Shaping a minibinder against a thioesterase-like protein

A phenylalanine on a helix near the end of the target's chain sat at the centre of this site, with the binder's side chains gathered around its ring. The target was a fluoroacetyl-CoA-specific thioesterase-like domain-containing protein from Candidatus Thermoplasmatota, and the binder was a three-helix miniprotein of 63 residues. Every structure and outcome here came from computation, and none from experiment.

The target's sequence was: MLEPGLECEDEFLVTEKHAVDFMGGPGVLSTPSMISMMEEVAWACVEDKLPEGQTTVGVYVCVEHRKPALVGSTVRVKARLTEVQGRLLTFHVEVRLGEDIVGVGEHRRFVIDKDRFLASLR

The starting binder was: GEKERFIHALAAVLYYYFLLEMAEKGNYEITEFDERNYRSAMKTLMDMGYSEEEIMEMVEENL

The two are predicted to dock like this:
């Protein structure tokens, strides 16, 4: 059963594909890539705990991107399930580099039935 | 691709109707962001060739 308090963490090497370069130096983790990492950890945290045939889809993100993370750094990405309201799952998400908070915020995912969704696709 | 775009858009529409149900029960207050997100998701589906009626049928089947 999914219950508030569930927490998962993963590490990501920041690569050039994750990066933007504003000043011609080494790249830094882009906001979209940081959000993608947060989403991936939240998705993975619950995916194997759902009834067969179900998955989640991201429906909300509100985060602060507080500090840069250089290409070549390894960031730690954590998702904590803070609320379960039927099919709606709310997470606290954060990205750290060492002791520094690189980004932090809220992400929501909605539980769907895969086969039922795909049955309507033309 | 197109499958992912469809799944995300339909999920966003369903999510909006779920929020409406919560709001009817007094457990949520619909925001301007929620409204814009809904309209954007509906536009995405209609741009893919679904009528508003077809979208609502899909929503009803998945609620």
């Amino acid at each position: 059963m999914l219950e508030p308090g569930l927490e998962c963490e993963d590490e990501f090497l920041v690569t050039e594909k994750h990066a933007v370069d504003f000043m011609g130096g080494p790249g830094v983790l882009s906001t979209p890539s940081m959000i993608s990492m947060m989403e991936e950890v939240a998705w993975a945290c619950v995916e194997d705990k759902l009834p067969e045939g179900q998955t989640t889809v991201g429906v909300y993100v509100c985060v602060e991107h507080r500090k840069p993370a250089l290409v070549g750094s390894t960031v730690r990405v954590k998702a904590r399930l803070t609320e379960v309201q039927g099919r709606l799952l709310t997470f606290h998400v954060e990205v750290r580099l060492g002791e520094d908070i690189v980004g932090v915020g809220e992400h929501r995912r909605f539980v769907i039935d895969k086969d039922r969704f795909l049955a309507s696709l033309r | 691709g197109e499958k992912e775009r469809f799944i995300h858009a339909l999920a966003a529409v369903l999510y909006y109707y779920f929020l409406l149900e919560m709001a009817e029960k007094g457990n949520y207050e619909i925001t301007e962001f929620d409204e814009r997100n809904y309209r954007s998701a509906m536009k995405t589906l209609m741009d893919m060739g679904y009528s508003e009626e077809e979208i609502m049928e899909m929503v009803e089947e998945n609620l």

The binder's first helix lay across that phenylalanine, the target's Phe117, and reached the neighbouring strands. Its second helix touched target Tyr60, and its third met target Arg116, Ser120 and Arg122. Every swap was made in the binder, always on the current lead, meaning the best design so far.

We began with His8Tyr/Leu10Phe/Phe33His, which was predicted to bind worse than the start. Tyr8 traded a hydrogen bond to the backbone of target Gly58 for packing against target Val57. Phe10 stayed on target Phe117, while His33 let go of target Tyr60. Either loss could have mattered.

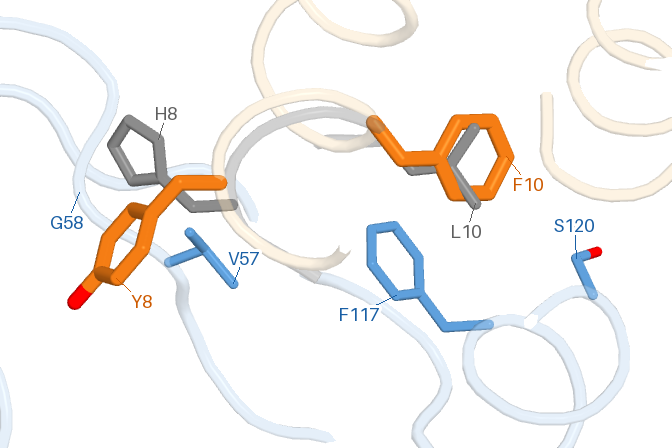
His8Tyr/Leu10Phe, with old side chains in gray, new ones in orange, and target Val57, Gly58 and Phe117 in blue. Here and below, any dashes link polar atoms that lie close in one sampled model; a bond that most other predictions lack is treated as absent in the text.

Phe6Trp gave a better predicted binder than the start. On the first helix, phenylalanine had touched target Ser120 and Leu121, and tryptophan also reached Phe117 and Leu118. Its broader ring probably covered this largely hydrophobic patch more fully. This design became the current lead.

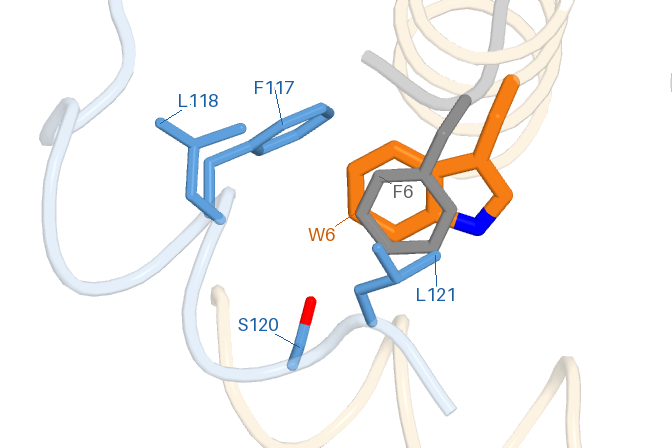
Phe6Trp beside target Phe117, Leu118, Ser120 and Leu121.

For Ile7Tyr/Met58Arg/Leu63Phe, computed binding strength shrank sharply. Tyr7 shifted from target Val57 toward Leu118, and the terminal Phe63 lost a backbone hydrogen bond to target Arg116. On the third helix, Arg58 put a positive charge near target Arg122, whose salt bridge to binder Glu57 disappeared. Repulsion was plausible, though no design isolated it.

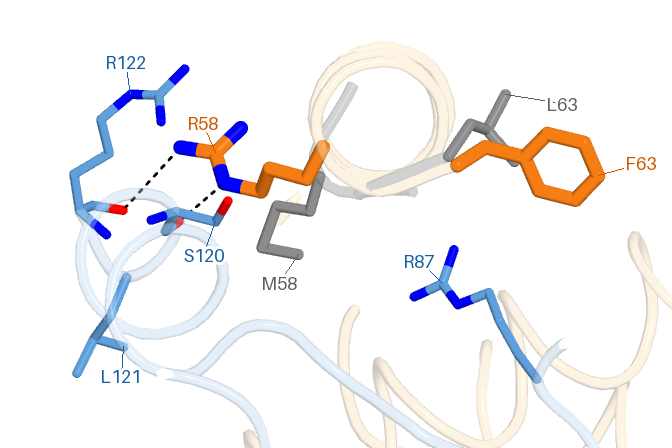
Met58Arg/Leu63Phe with target Arg87, Ser120 and Arg122.

With Trp6Tyr/His8Arg/Leu10Phe, the target was expected to be held about equally tightly. Tyr6 covered the same patch as tryptophan and hydrogen-bonded to the backbone of target Phe117, which Phe10 also touched. Arg8 made a salt bridge with target Glu39, but binder Glu57 lost its bridge. Gains and losses may have cancelled, and the lead stayed.

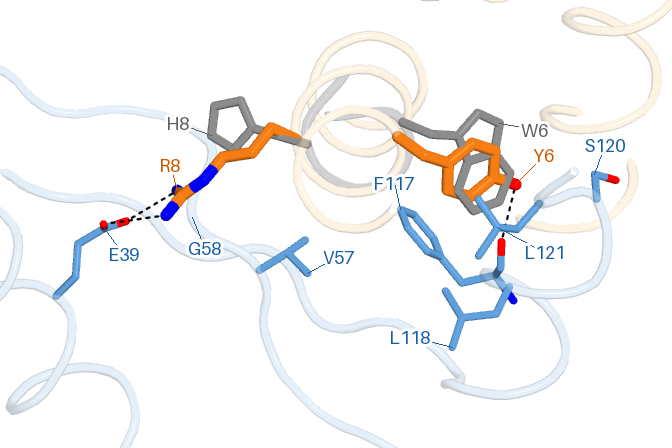
Trp6Tyr/His8Arg with target Glu39, Phe117 and Leu121.

Put simply, Trp6Leu made the modelled binder stick less tightly. Leucine kept only target Leu121 from tryptophan's patch, suggesting that this position needed reach as well as hydrophobicity.

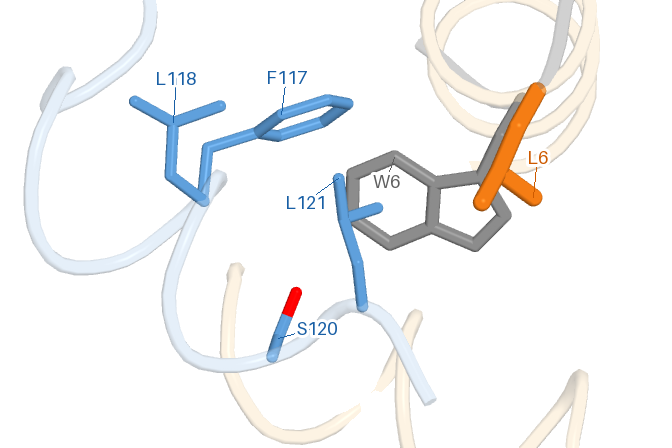
Trp6Leu against target Phe117, Leu118, Ser120 and Leu121.

The story with Leu14Val/Met58Trp/Asn62Trp was much worse predicted binding. Val14 still touched target Phe110, but Trp58 lost target Arg122. Trp62 packed against target Asp113, Arg116 and Phe117 while giving up asparagine's hydrogen bonds to Ser120 and the Phe117 backbone. Bulk on the third helix may have been a poor substitute for those bonds.

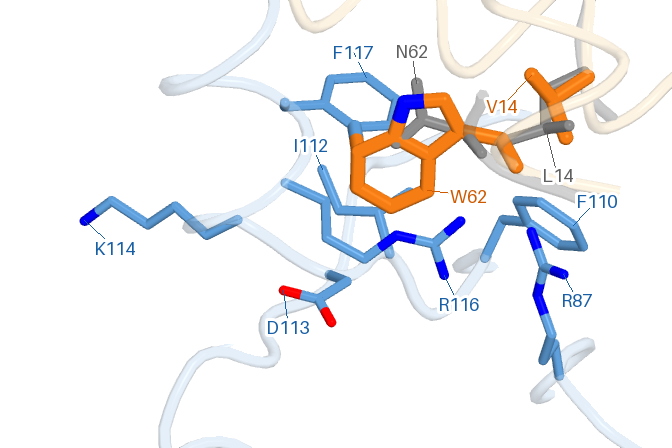
Leu14Val/Asn62Trp among target Phe110, Asp113, Arg116 and Phe117.

Ile7Phe/Tyr15Thr/Asn62Tyr gave a far poorer predicted binder than the current lead. The swaps replaced an isoleucine resting on target Val57, a tyrosine hydrogen-bonded to target Arg108, and the asparagine we just met. The binder could not be placed reliably, so there were no new contacts to interpret.

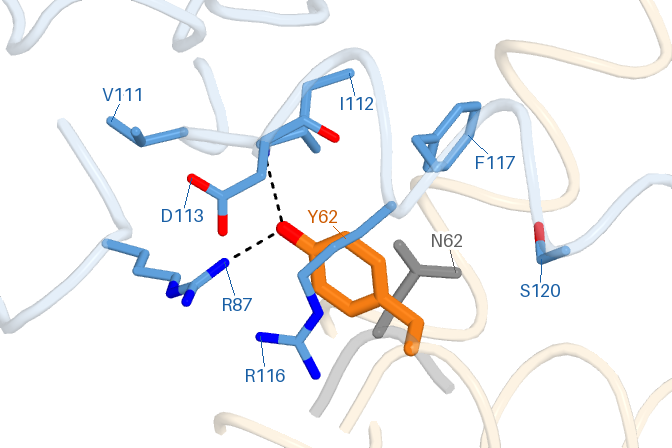
Asn62Tyr with target Arg87, Arg116, Phe117 and Ser120.

For Met22Leu, computed binding strength held roughly steady. Methionine on the first helix had rested against target Gln85, whereas leucine only grazed it and target Leu88. That contact apparently mattered little, and the lead kept methionine.

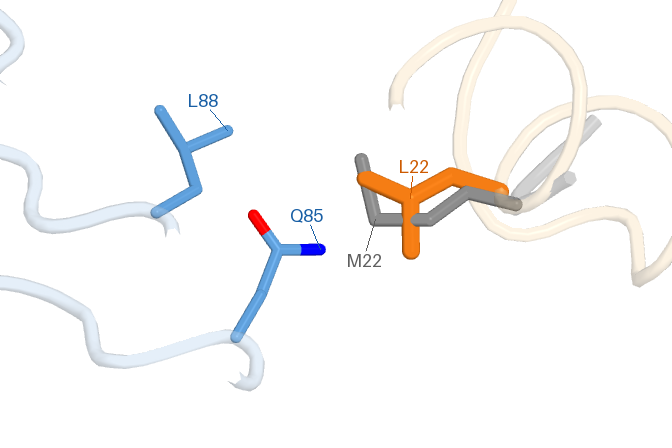
Met22Leu near target Gln85 and Leu88.

With Phe18Lys, the expected grip was about as tight as before. Lysine, also on the first helix, kept the packing against target Leu88 and Phe110 and hydrogen-bonded to the backbone of target Gln85. Its long carbon chain may have stood in for the ring. The swap was not carried forward.

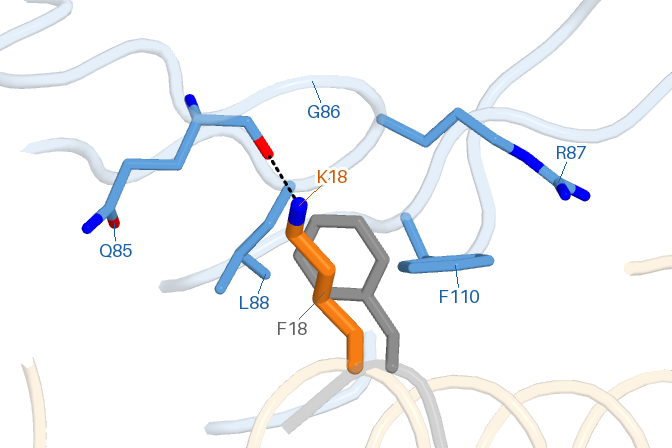
Phe18Lys beside target Gln85, Leu88 and Phe110.

Phe18Leu made the modelled binder stick far less tightly. Leucine still met target Leu88 and Phe110, although elsewhere binder Tyr50 lost its hydrogen bond to the backbone of target Arg122. Perhaps leucine lacked the reach of phenylalanine or lysine, but the contacts did not explain so large a drop.

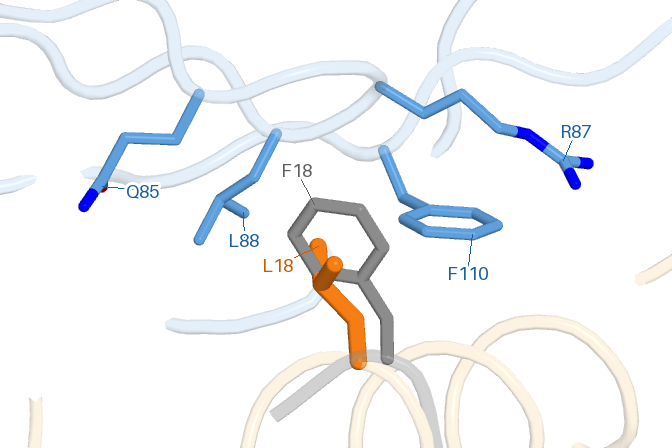
Phe18Leu with target Gln85, Arg87, Leu88 and Phe110.

As for Ile7Trp, it was predicted to bind worse. Tryptophan kept target Val57 and Phe117 and added Ile112 and Leu118. Wider contact brought no benefit, possibly because the ring fitted awkwardly between the target's strands and helix.

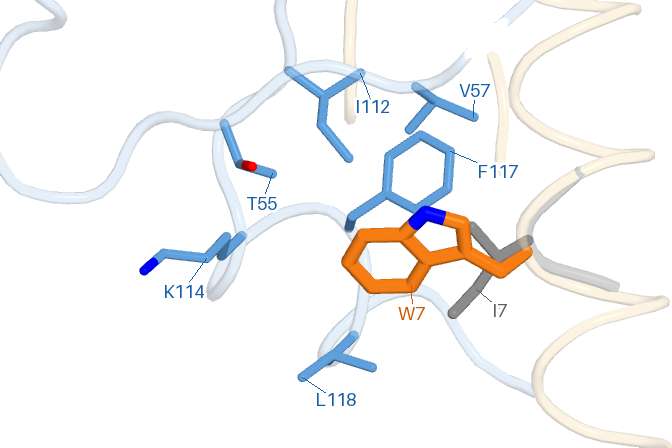
Ile7Trp among target Val57, Ile112, Phe117 and Leu118.

Ile7Leu gave a poorer predicted binder than the current lead. Both isomers touched target Val57 and Phe117, so the contacts offered no explanation. Isoleucine's branching close to the backbone may simply have fitted better.

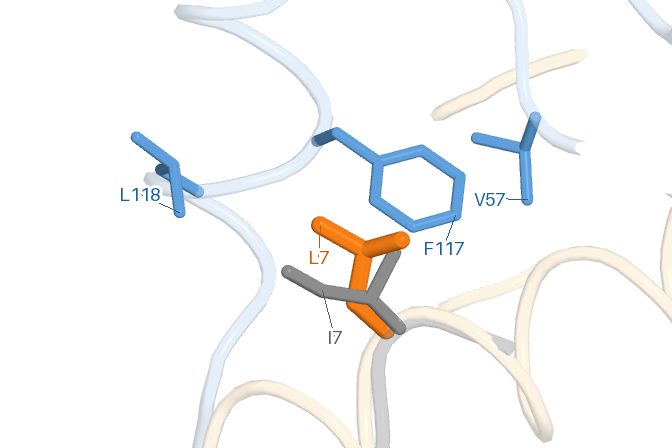
Ile7Leu beside target Val57, Phe117 and Leu118.

For Leu19Tyr, computed binding strength fell steeply. Leucine on the first helix had only brushed target Leu88, yet with tyrosine no dependable arrangement of the complex emerged. Lack of room for the ring was one possibility.

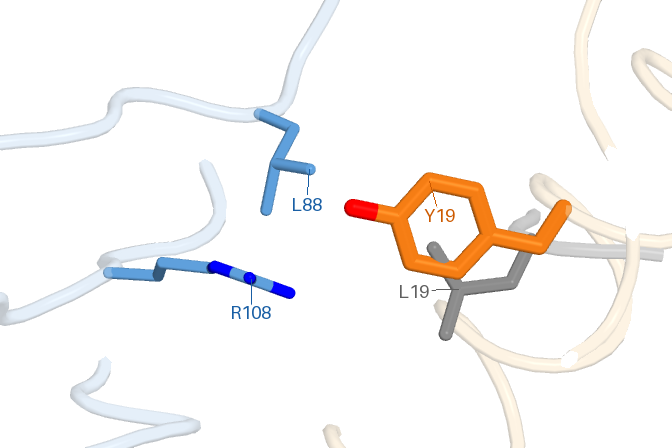
Leu19Tyr near target Leu88 and Arg108.

With Trp6Val/Ala11Leu/Phe33Val, the target was expected to be held much more weakly. Val6 scarcely reached target Leu121, and Val33 lost target Tyr60. Leu11 met target Ile112 and Phe117 instead of Val57, while binder Tyr15 lost its bond to target Arg108. Removing the aromatic rings probably contributed, but the blame could not be divided.

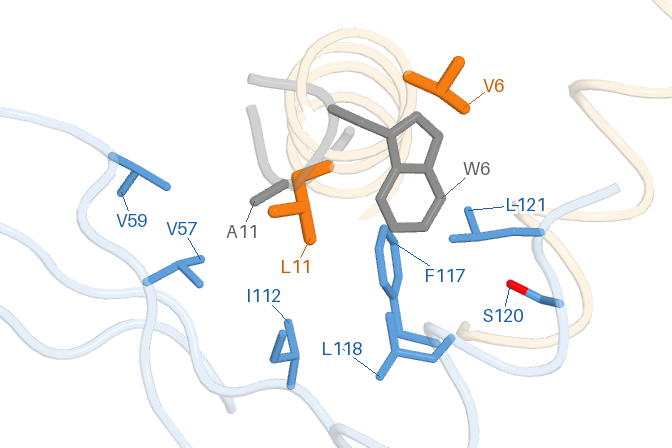
Trp6Val/Ala11Leu with target Val57, Ile112, Phe117 and Leu121.

Put simply, His8Ser/Leu10Phe/Leu63Gln made the modelled binder stick more tightly. Ser8 gave up histidine's faint contacts, Phe10 set a ring against target Phe117 where leucine had been, and Gln63 lost the backbone bond to target Arg116. Elsewhere, binder Lys3, Ala11 and Gly49 regained contact with target Leu121, Phe117 and Arg122, respectively. Aromatic packing may have helped, but Phe10 had also appeared in designs that did not improve. All three swaps joined Trp6 in the current lead.

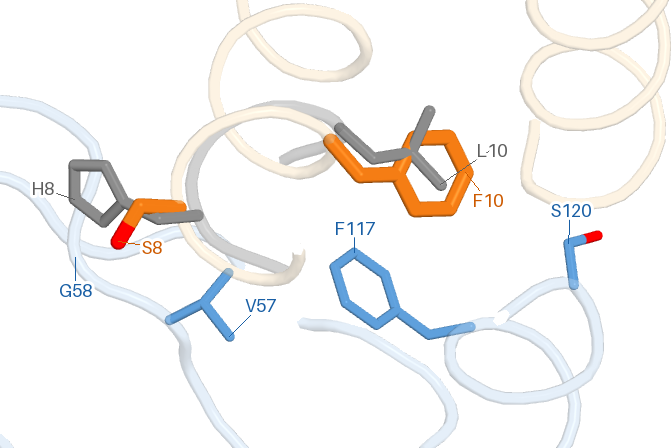
His8Ser/Leu10Phe beside target Val57, Gly58 and Phe117.

The story with Phe18Tyr/Asn62Gln/Gln63Ile was much worse predicted binding than the new lead. Tyr18 added hydrogen bonds to the backbone of target Gln85 and Arg87, Gln62 bonded to the backbone of target Arg116 instead of Phe117, and Ile63 merely skimmed target Arg116. The added bonds evidently did not offset whatever was lost.

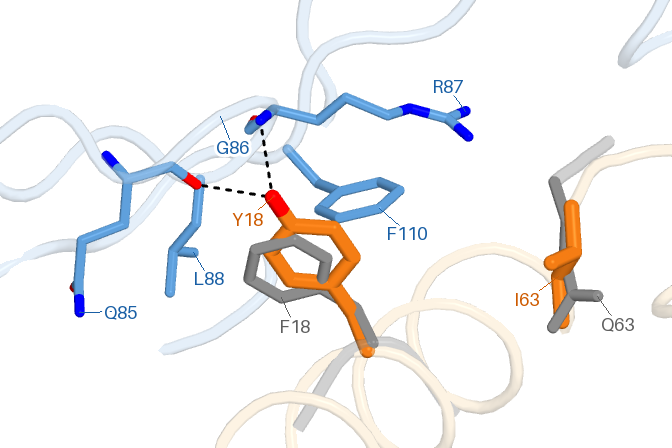
Phe18Tyr/Gln63Ile with target Gln85, Arg87, Leu88 and Phe110.

Asn62Gln alone gave a poorer predicted binder than the current lead. Its hydrogen bond again moved from the backbone of target Phe117 to that of Arg116, and its own backbone lost the bond to target Arg87. One extra carbon probably spoiled the spacing at the end of the third helix.

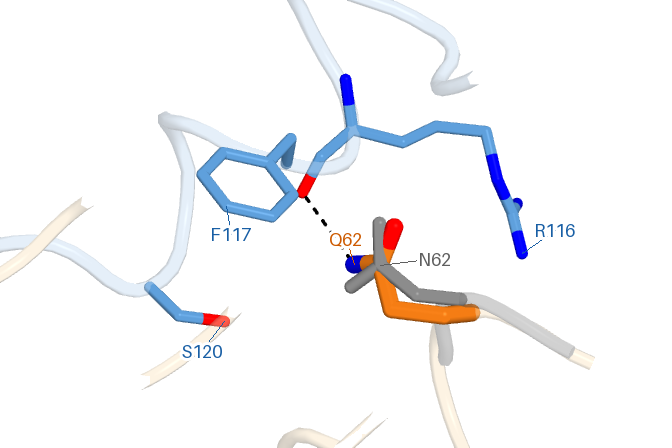
Asn62Gln near target Arg116, Phe117 and Ser120.

For Trp6Ile/Gly49Tyr/Glu61Asp, computed binding strength shrank greatly. Ile6 kept just a glancing touch on target Leu121, and Tyr49, in a loop, lost glycine's backbone bond to target Arg122. Asp61 gained a backbone bond to target Arg116. The result fitted a need for a large ring at position 6, without isolating it.

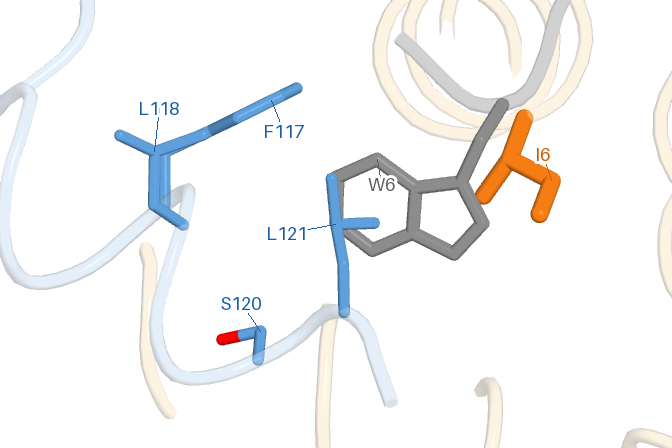
Trp6Ile against target Phe117, Leu118, Ser120 and Leu121.

With Trp6Phe/Ala11Ile/Met48Gln, the expected grip was far weaker. Phe6 retained only target Leu121, Ile11 kept alanine's partners, and position 48 on the second helix made no lasting contact either way. Binder Tyr15 lost its bond to target Arg108, as it had when Ala11 was enlarged before, hinting that bulk there displaced the first helix.

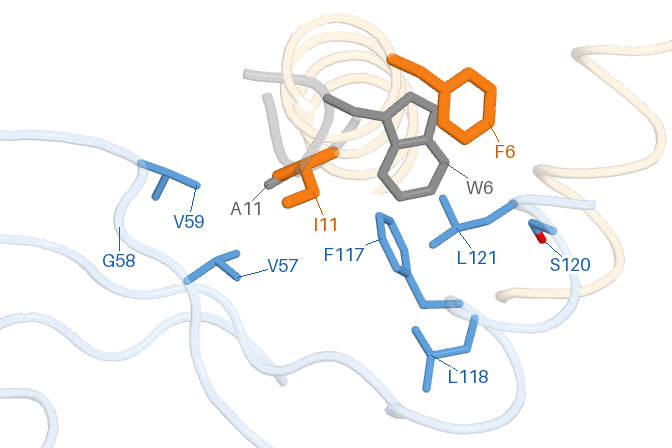
Trp6Phe/Ala11Ile with target Val57, Phe117 and Leu121.

The best design overall therefore carried Phe6Trp/His8Ser/Leu10Phe/Leu63Gln. It was predicted to bind far better than the start, with a confidently modelled interface.

Its sequence was: GEKERWISAFAAVLYYYFLLEMAEKGNYEITEFDERNYRSAMKTLMDMGYSEEEIMEMVEENQ

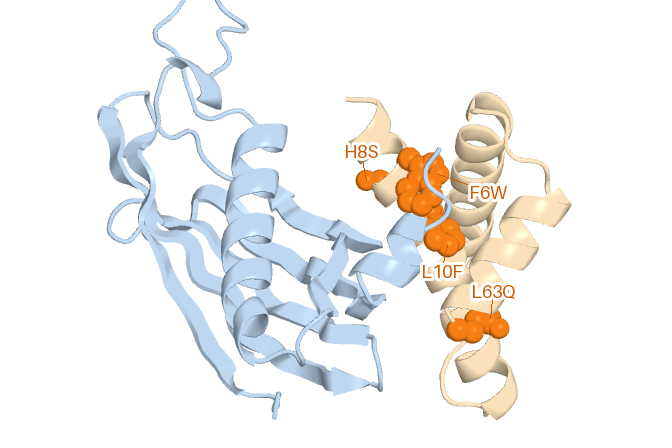
The whole final complex, with the target in pale blue, the binder in pale orange, and the side chains of Phe6Trp/His8Ser/Leu10Phe/Leu63Gln as orange spheres.

So what did this target want? The predictions favored a broad ring at binder position 6, spread over target Phe117, Leu118, Ser120 and Leu121. Tryptophan there was the only gain traced to a single swap, although tyrosine kept pace in one combination. Around target Phe117 they favored isoleucine at 7 and probably a small alanine at 11, with Phe10 supported only alongside Ser8 and Gln63. Over the target's strands, the best design kept Tyr15 bonded to target Arg108 and Phe33 on target Tyr60, while position 18 accepted phenylalanine or lysine against target Leu88 and Phe110.

At the polar edge, the predictions favored the short amide of binder Asn62, and binder Gly49, Tyr50 and Glu54 remained around target Arg122. They argued against aliphatic residues at binder position 6, leucine or tryptophan at 7, leucine at 18, tyrosine at 19, longer side chains at 62 and, more tentatively, positive charge beside target Arg122.